# Reshaping a nanobody against an archaeal DUF192 protein

The target is a DUF192 domain-containing protein from Archaea: MIQNKTKNKILTDESKLLSNPWEQSKGLMFSKKKGDYGLIFDFGKERQVSLHMFFVFYSIDVLFLDSNKKVVDMKQGFKPFTTYTAKKRVKYVLELPNKVISLTNTSLGDLISIK

The starting nanobody, numbered sequentially rather than by an antibody scheme, is: QVQLAESGGGLVQAGGSLRLSCAASGRTSSLNVMGWFRQAPGKERDFVAGIKVSSGSTYYADSVKGRFTITRDNYKNTLYLQMDSLKPEDTAVYYCKGIGGGYVFEEGDSVWGQGTLVTVSS

In silico complex, binder last:
Amino acid sequence: MIQNKTKNKILTDESKLLSNPWEQSKGLMFSKKKGDYGLIFDFGKERQVSLHMFFVFYSIDVLFLDSNKKVVDMKQGFKPFTTYTAKKRVKYVLELPNKVISLTNTSLGDLISIK
Amino acid sequence: QVQLAESGGGLVQAGGSLRLSCAASGRTSSLNVMGWFRQAPGKERDFVAGIKVSSGSTYYADSVKGRFTITRDNYKNTLYLQMDSLKPEDTAVYYCKGIGGGYVFEEGDSVWGQGTLVTVSS
């Protein structure tokens, strides 16, 4: 479960933690869209992060978190065949279903709980 | 680091063909995905075709399916775009893009070429 503690909203009921470099390299490529499902990338330390959507055929929302799990950047409606570079160094990336950020009123500075 | 250099652009009449090349140099063994994009004057850079380096799997924008073919020579580290049945609306600067590492990558592992102009006259 991924929750926005600041807004007291559930972002997703189901989630998968990707801490293995192999799993992180694959991401969502060639996957089918899943409903209420989130991917959690844990890089172990804050770093520069860029994502690509090559061979991902649906849009997603993305949250970028510092080591305190505070939202420091967001990308709403991340489209197929594009790239995005986080504006801050981050320890976590959360890949969420499209529109979850707007539906939960999630904002920069919000605190996220990952359980 | 990876560098990309496109070639093969030029002027061609409608119905004609061109083959674009994108030579990759540097740390090419880390390349994960490559693709062709195009930018017509006053428009955003649009996806044309992509290839997954490891599997050879390809994907095409609907506007070019059946006319364009993306291929890669793994030995020469060269990406190709065969463009057949060219139309005036295919006129654009064509860019090669490579992304190394994986889905999550470092910005220095993503690279654009300089672009090559394709002009299709009626």
């Amino acid at each position: 479960m991924i929750q926005n503690k600041t807004k007291n909203k559930i972002l997703t009921d189901e989630s998968k933690l990707l801490s293995n470099p192999w799993e992180q390299s694959k991401g969502l490529m060639f996957s089918k869209k899943k409903g209420d499902y989130g991917l959690i990338f844990d890089f172990g330390k804050e770093r520069q992060v860029s994502l690509h959507m090559f061979f991902v055929f649906y849009s997603i929302d993305v949250l970028f978190l510092d080591s305190n799990k505070k939202v420091v950047d967001m990308k709403q409606g991340f489209k197929p065949f594009t790239t995005y570079t986080a504006k801050k160094r981050v320890k976590y990336v959360l890949e969420l279903p499209n529109k979850v950020i707007s539906l939960t009123n999630t904002s920069l500075g919000d605190l996220i709980s990952i359980k | 680091q990876v560098q990309l250099a496109e070639s093969g652009g030029g002027l061609v009449q409608a119905g004609g063909s061109l083959r674009l090349s994108c030579a990759a140099s540097g740390r090419t063994s880390s390349l994960n995905v490559m693709g062709w994009f195009r930018q017509a004057p006053g428009k955003e850079r649009d996806f044309v075709a992509g290839i997954k380096v490891s599997s050879g799997s390809t994907y095409y924008a609907d506007s070019v399916k059946g006319r364009f073919t993306i291929t890669r020579d793994n030995y020469k580290n060269t990406l190709y775009l065969q463009m057949d049945s060219l139309k005036p609306e295919d006129t654009a600067v064509y860019y090669c893009k490579g992304i190394g590492g994986g889905y999550v990558f470092e910005e220095g592992d993503s690279v654009w070429g300089q672009g090559t102009l394709v002009t299709v006259s009626s």

Every structure and binding outcome here comes from computation, not from experiment.

## 1. K52W

The first mutant puts tryptophan in place of the binder's K52, a CDR2 lysine that lies against target M29, F30 and F55. Predicted binding deteriorates. No reliable bound structure emerges, so excess bulk is only a guess at the cause. The starting design remains the parent sequence, meaning the best so far, from which each mutant is made.

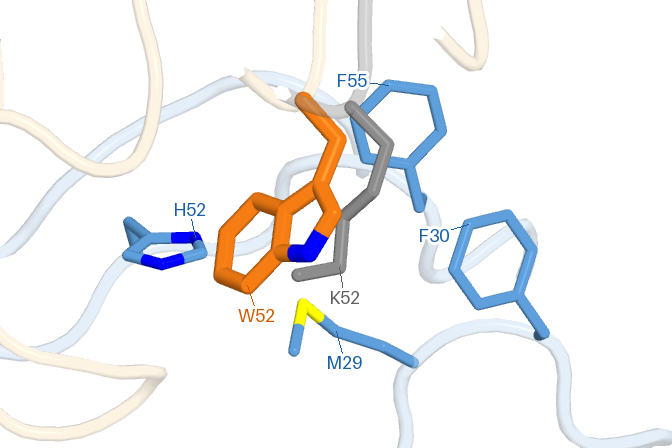
K52W beside target M29, F30, H52 and F55, with the old side chain gray, the new one orange and target residues blue. Each close-up shows one of several predicted models, with close polar atoms joined by dashes; the text counts only contacts that most of the models share.

## 2. V104L

V104, in the binder's CDR3, touches a hydrophobic patch formed by target F41, F43 and L51. The model says leucine weakens the interface, and it cannot place the mutant with confidence. In these surroundings, the extra carbon may be hard to accommodate. Valine stays.

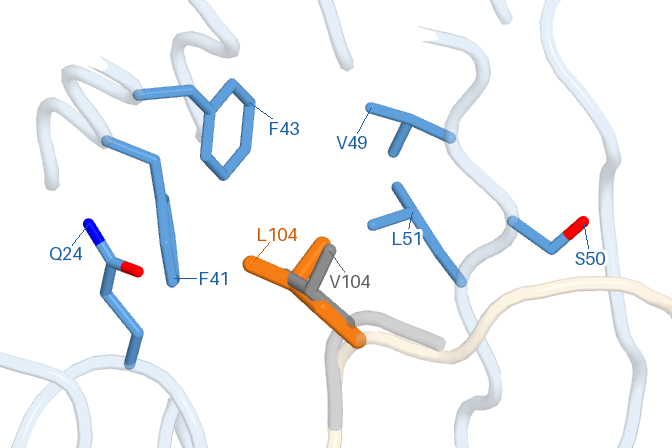
V104L near target F41, F43, V49 and L51.

## 3. F105H

In CDR3, F105 pairs its backbone with that of target S50 and rests against target S50, L51, H52 and T83. Carrying F105H, the binder is predicted to interact more weakly than the parent sequence. The new contacts are uncertain, but a smaller, more polar ring plausibly covers these strand residues less well. The replacement is dropped.

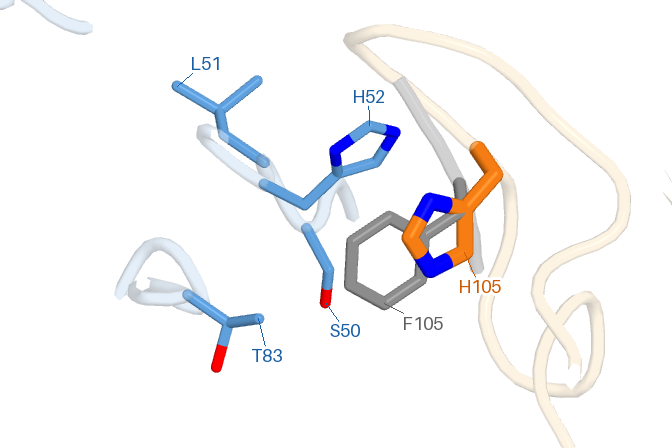
F105H alongside target S50, L51, H52 and T83.

## 4. V104Y

This replacement offers an aromatic ring to target F41, F43 and L51, the neighbors of binder V104. Modelled binding gets worse, and no dependable complex results. Tyrosine may be too large or too polar for the patch, so the parent sequence is unchanged.

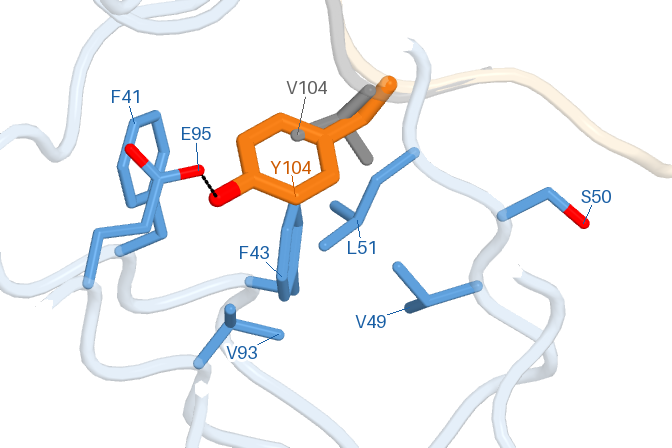
V104Y among target F41, F43, L51, V93 and E95.

## 5. G108D

The binder's G108 sits in CDR3 and has no lasting contact with the target. According to the model, aspartate here weakens the interface. The binding mode is unresolved, and contacts do not explain the loss, though the loop may need glycine's backbone freedom. Glycine is retained.

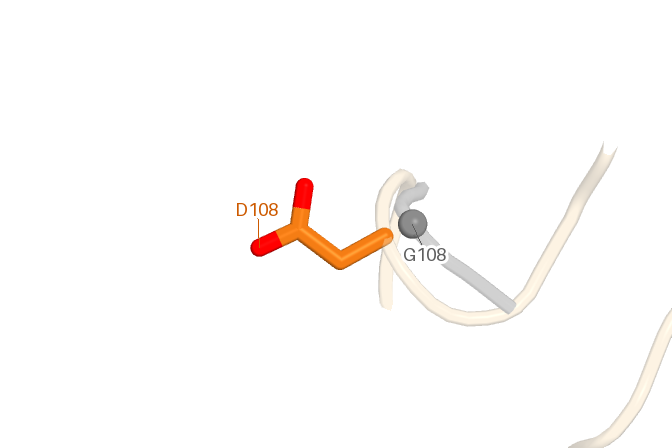
G108D, with no target residue near enough to draw.

## 6. F105W

F105W enlarges the binder ring that covers target S50, L51, H52 and T83. The computed interaction is weaker than that of the parent sequence, with no trustworthy structure to inspect. Since histidine also loses ground, the site may suit phenylalanine's particular size and nonpolar character. F105 stays.

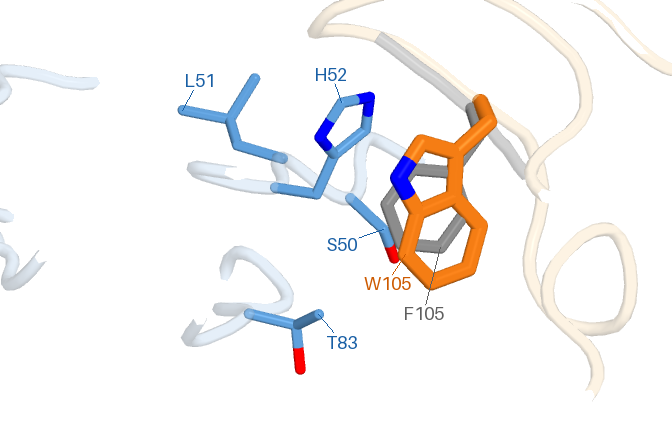
F105W next to target S50, L51, H52 and T83.

## 7. I99L

I99, early in CDR3, leans on target H52 and F54, and leucine keeps its volume while moving the branch point. Predicted binding declines, and the binder's placement is uncertain. Side-chain shape may matter here beyond simple hydrophobicity. The replacement is not kept.

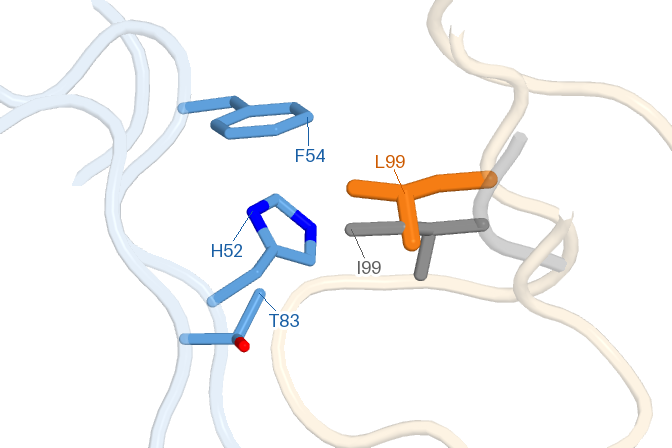
I99L near target H52, F54 and T83.

## 8. G101A

G101A adds a methyl group to a CDR3 glycine that makes no consistent target contact. The model reports a weaker interface and no convincing bound arrangement. Contacts offer no explanation, although alanine could restrict how the loop turns. The starting design is still the parent sequence.

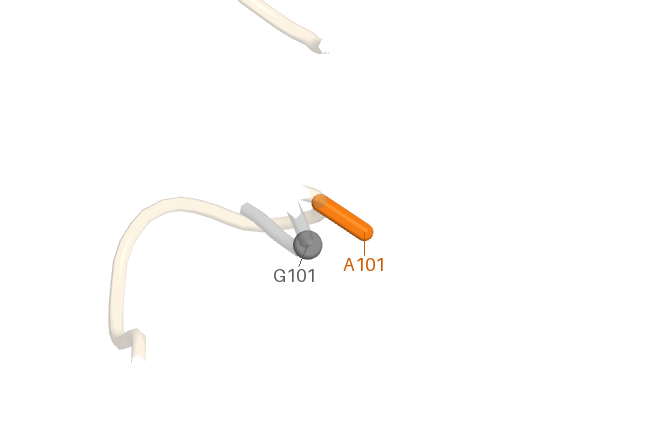
G101A, with no target residue within drawing range.

## 9. Y103Q

In CDR3, Y103 forms backbone-to-backbone hydrogen bonds with target S25 and H52 and a hydrogen bond to target E95. It also presses against target S25, G27, F41, L51, H52 and E95. With Y103Q, the predicted interaction is far stronger than that of the parent sequence.

Glutamine preserves those hydrogen bonds and the G27 contact, gives up the other packing, and adds hydrogen bonds to the target backbone at L28 and H52. Elsewhere, binder N32 gains a hydrogen bond to target H52, and binder V104 reaches target V49. The likely lesson is that this site has backbone polar groups that a slim amide satisfies better than a ring does. This mutant becomes the parent sequence.

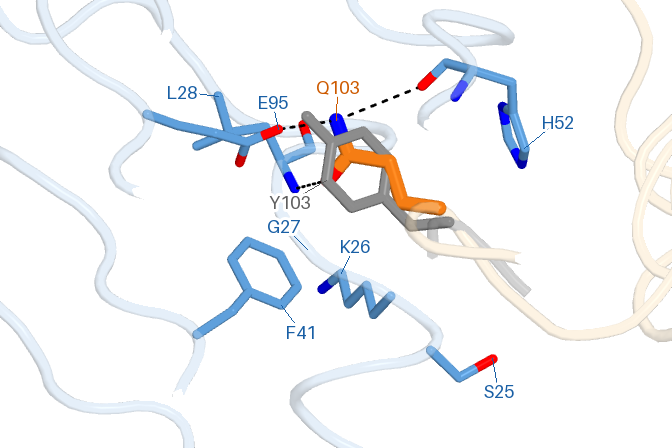
Y103Q among target S25, G27, L28, H52 and E95.

## 10. V104L

V104L returns, now beside Q103, where the binder's valine touches target F41, F43, V49 and L51. Predicted binding improves. Leucine keeps those neighbors and extends to target V93, apparently filling the patch more completely.

The same replacement is unfavorable in mutant 2. There, binder Y103 has its own claim on target F41 and L51, so removing its ring may make room for leucine. An outcome evidently depends on the surrounding sequence. V104L is carried forward with Y103Q.

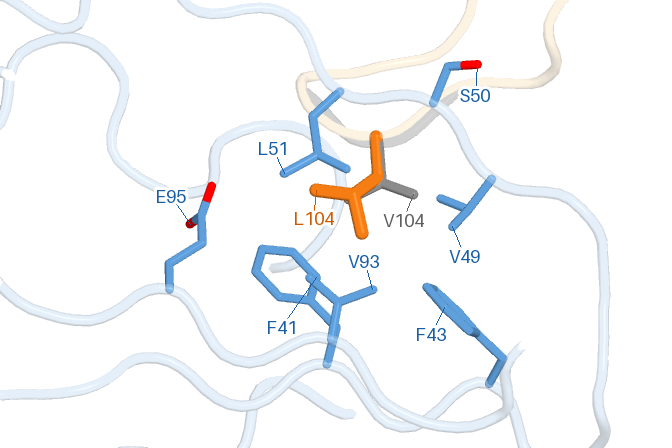
V104L surrounded by target F41, F43, V49, L51 and V93.

## 11. S110M

S110, late in CDR3, has no regular partner on the target. The model says methionine here weakens the interface. The new side chain does reach target H52 and F54, but the binder shifts. Its V33 trades those same residues for target M29 and F30, its F37 picks up target F55, and its N32 loses the hydrogen bond to target H52. The added contacts seem to displace more useful ones, and serine stays.

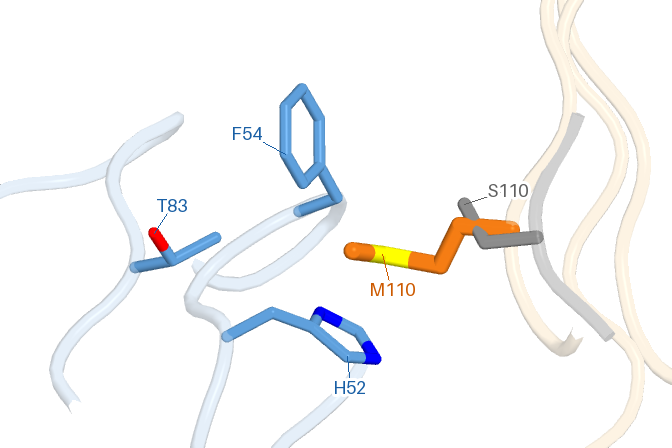
S110M near target H52, F54 and T83, with the old binder laid onto the new pose.

## 12. Q103R

Arginine brings a positive charge to binder position 103, where glutamine hydrogen-bonds to target E95 and to the target backbone at S25, L28 and H52. This mutant's computed interaction is far weaker than that of the parent sequence.

Arginine forms a salt bridge with target E95 and spreads across target S25, K26, M29, H52 and V56. However, the bond to target L28 disappears, and binder L104 loses touch with target V93. Charge pairing apparently cannot make up for a poorer fit. Glutamine is retained.

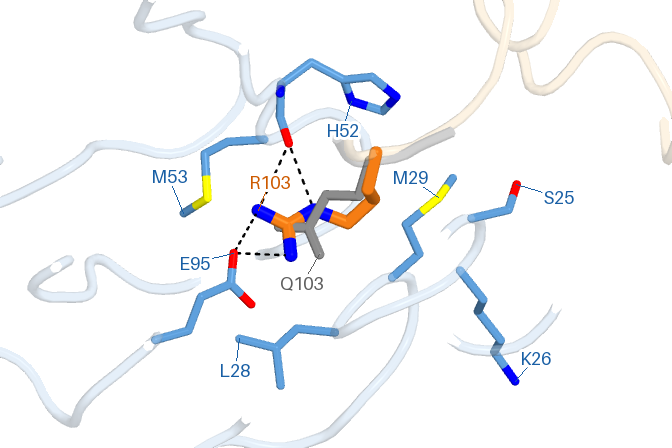
Q103R among target S25, K26, L28, M29, H52 and E95.

## 13. N32L

In CDR1, N32 hydrogen-bonds to target H52. After its replacement by leucine, predicted binding deteriorates sharply, and the model finds no reliable way to seat the binder. Leucine is similar in size but has no side-chain hydrogen-bonding groups, which probably accounts for the loss. N32 stays.

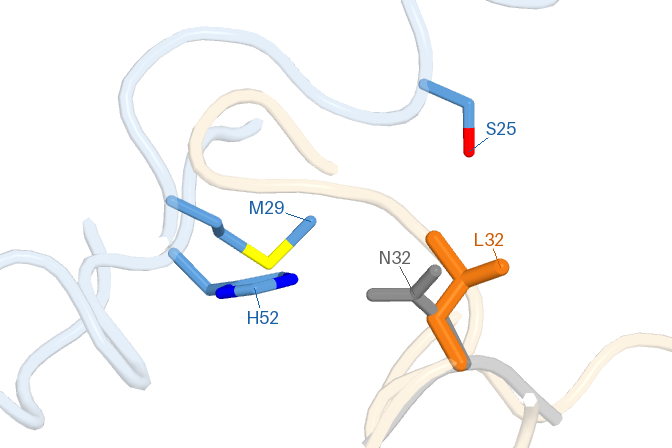
N32L near target S25, M29 and H52, with the mutant laid onto the earlier design's pose.

## 14. K52Y

Tyrosine replaces the CDR2 lysine that lies along target M29, F30 and F55. In the model, this strengthens the interface. Y52 touches the same residues, while binder G101 gains a backbone hydrogen bond to target S25 and binder Q103 settles against target H52.

An aromatic ring plausibly suits methionine and phenylalanine neighbors better than a charged lysine does. Tryptophan's loss in mutant 1 could reflect either its greater size or the different CDR3 it accompanies. K52Y joins the parent sequence.

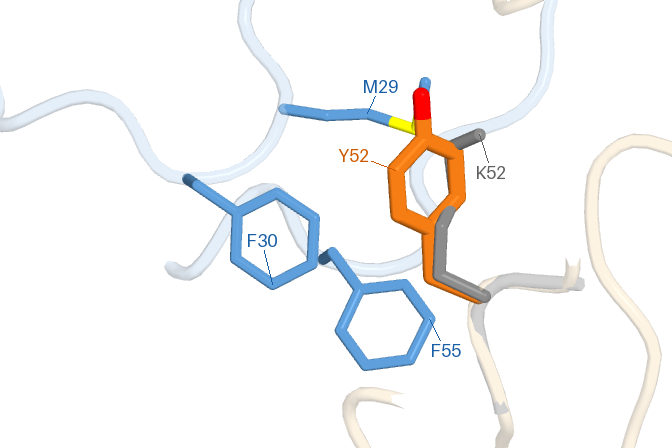
K52Y against target M29, F30 and F55.

## 15. F105V

F105V puts a small, branched side chain where the binder's ring covers target S50, L51, H52 and T83. The interaction is predicted to be far weaker than that of the parent sequence, and the bound geometry is unresolved. Valine is probably too short to span this surface, so phenylalanine remains.

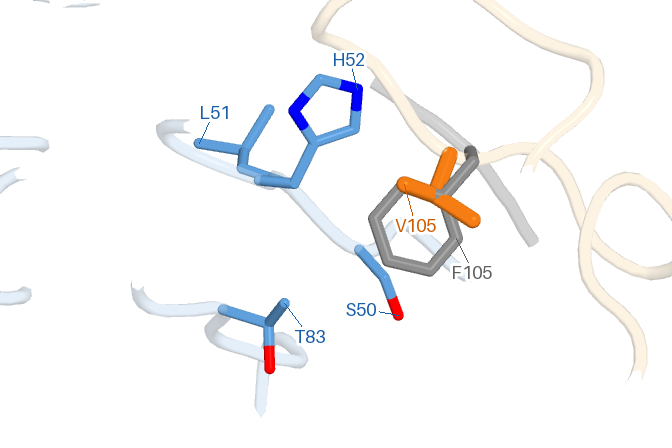
F105V beside target S50, L51, H52 and T83.

## 16. Y59L

Y59, in CDR2, nestles among the target's loop phenylalanines F55, F57 and F81. Modelled binding falls steeply with leucine here. L59 still touches the same residues, so the contact partners alone do not explain the drop. A broad, flat ring may engage this aromatic cluster more fully than an aliphatic chain can. Tyrosine is kept.

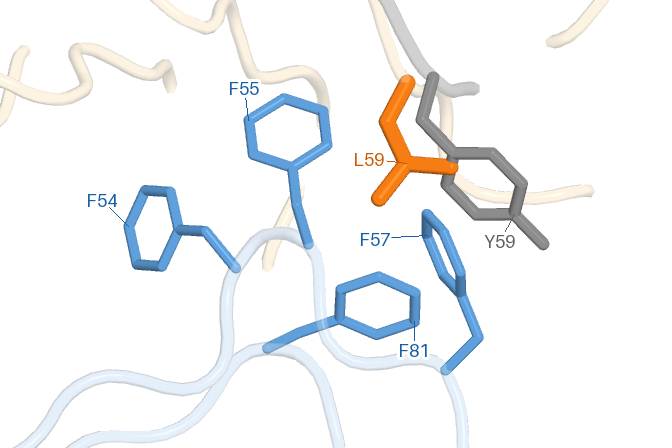
Y59L among target F54, F55, F57 and F81.

## 17. L104M

Flexible methionine replaces binder L104, which contacts target F41, F43, V49, L51 and V93. The model leaves the interface about as strong as before. Methionine keeps those contacts and also reaches target E95, but a nonpolar chain presumably gains little from an acidic neighbor. With no clear advantage to the replacement, leucine stays.

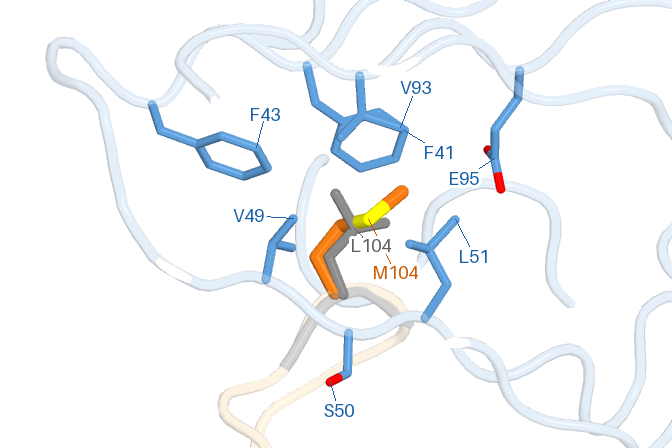
L104M near target F41, F43, V49, L51, V93 and E95.

## What this target wants from a binder

The best design carries K52Y, Y103Q and V104L, and is predicted to bind far better than the starting nanobody: QVQLAESGGGLVQAGGSLRLSCAASGRTSSLNVMGWFRQAPGKERDFVAGIYVSSGSTYYADSVKGRFTITRDNYKNTLYLQMDSLKPEDTAVYYCKGIGGGQLFEEGDSVWGQGTLVTVSS

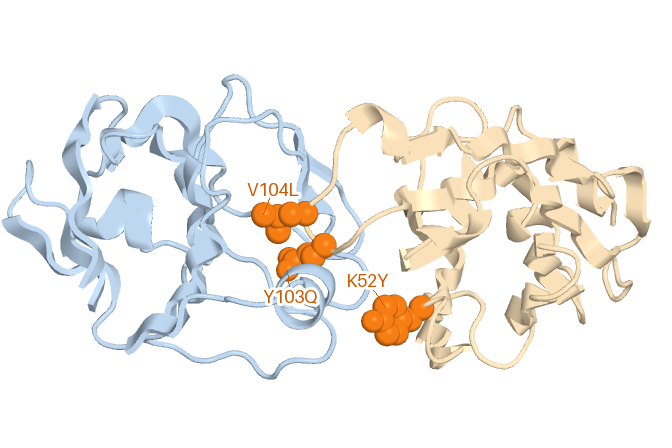
The final complex, with the target pale blue, the binder pale orange and the side chains that differ from the start as orange spheres.

The predictions favor a CDR3 that hydrogen-bonds through its backbone to target S25, S50 and H52, with closely fitted side chains along the way. At binder position 103 they prefer glutamine, whose amide reaches the target backbone and E95, over tyrosine or arginine. With that glutamine present, position 104 suits leucine or methionine against the hydrophobic patch around target F41 and L51. At position 105, phenylalanine outperforms histidine, tryptophan and valine.

Around this core, the predictions favor tyrosines at binder positions 52 and 59, facing the target's phenylalanine-rich loops. They also favor a hydrogen-bonding asparagine at 32 and isoleucine at 99, both beside target H52. Binder E106 forms a salt bridge with target R47, binder E107 hydrogen-bonds to target Q48, S50 and T85, and binder V33, F37, F47 and S57 add packing, but no mutant tests their importance.

The predictions argue against replacing the binder's glycines at 101 and 108, at least in the starting sequence, and against a long side chain such as methionine at 110. More broadly, they discourage gaining a salt bridge or hydrophobic contact at the expense of the hydrogen bonds around target L28 and H52.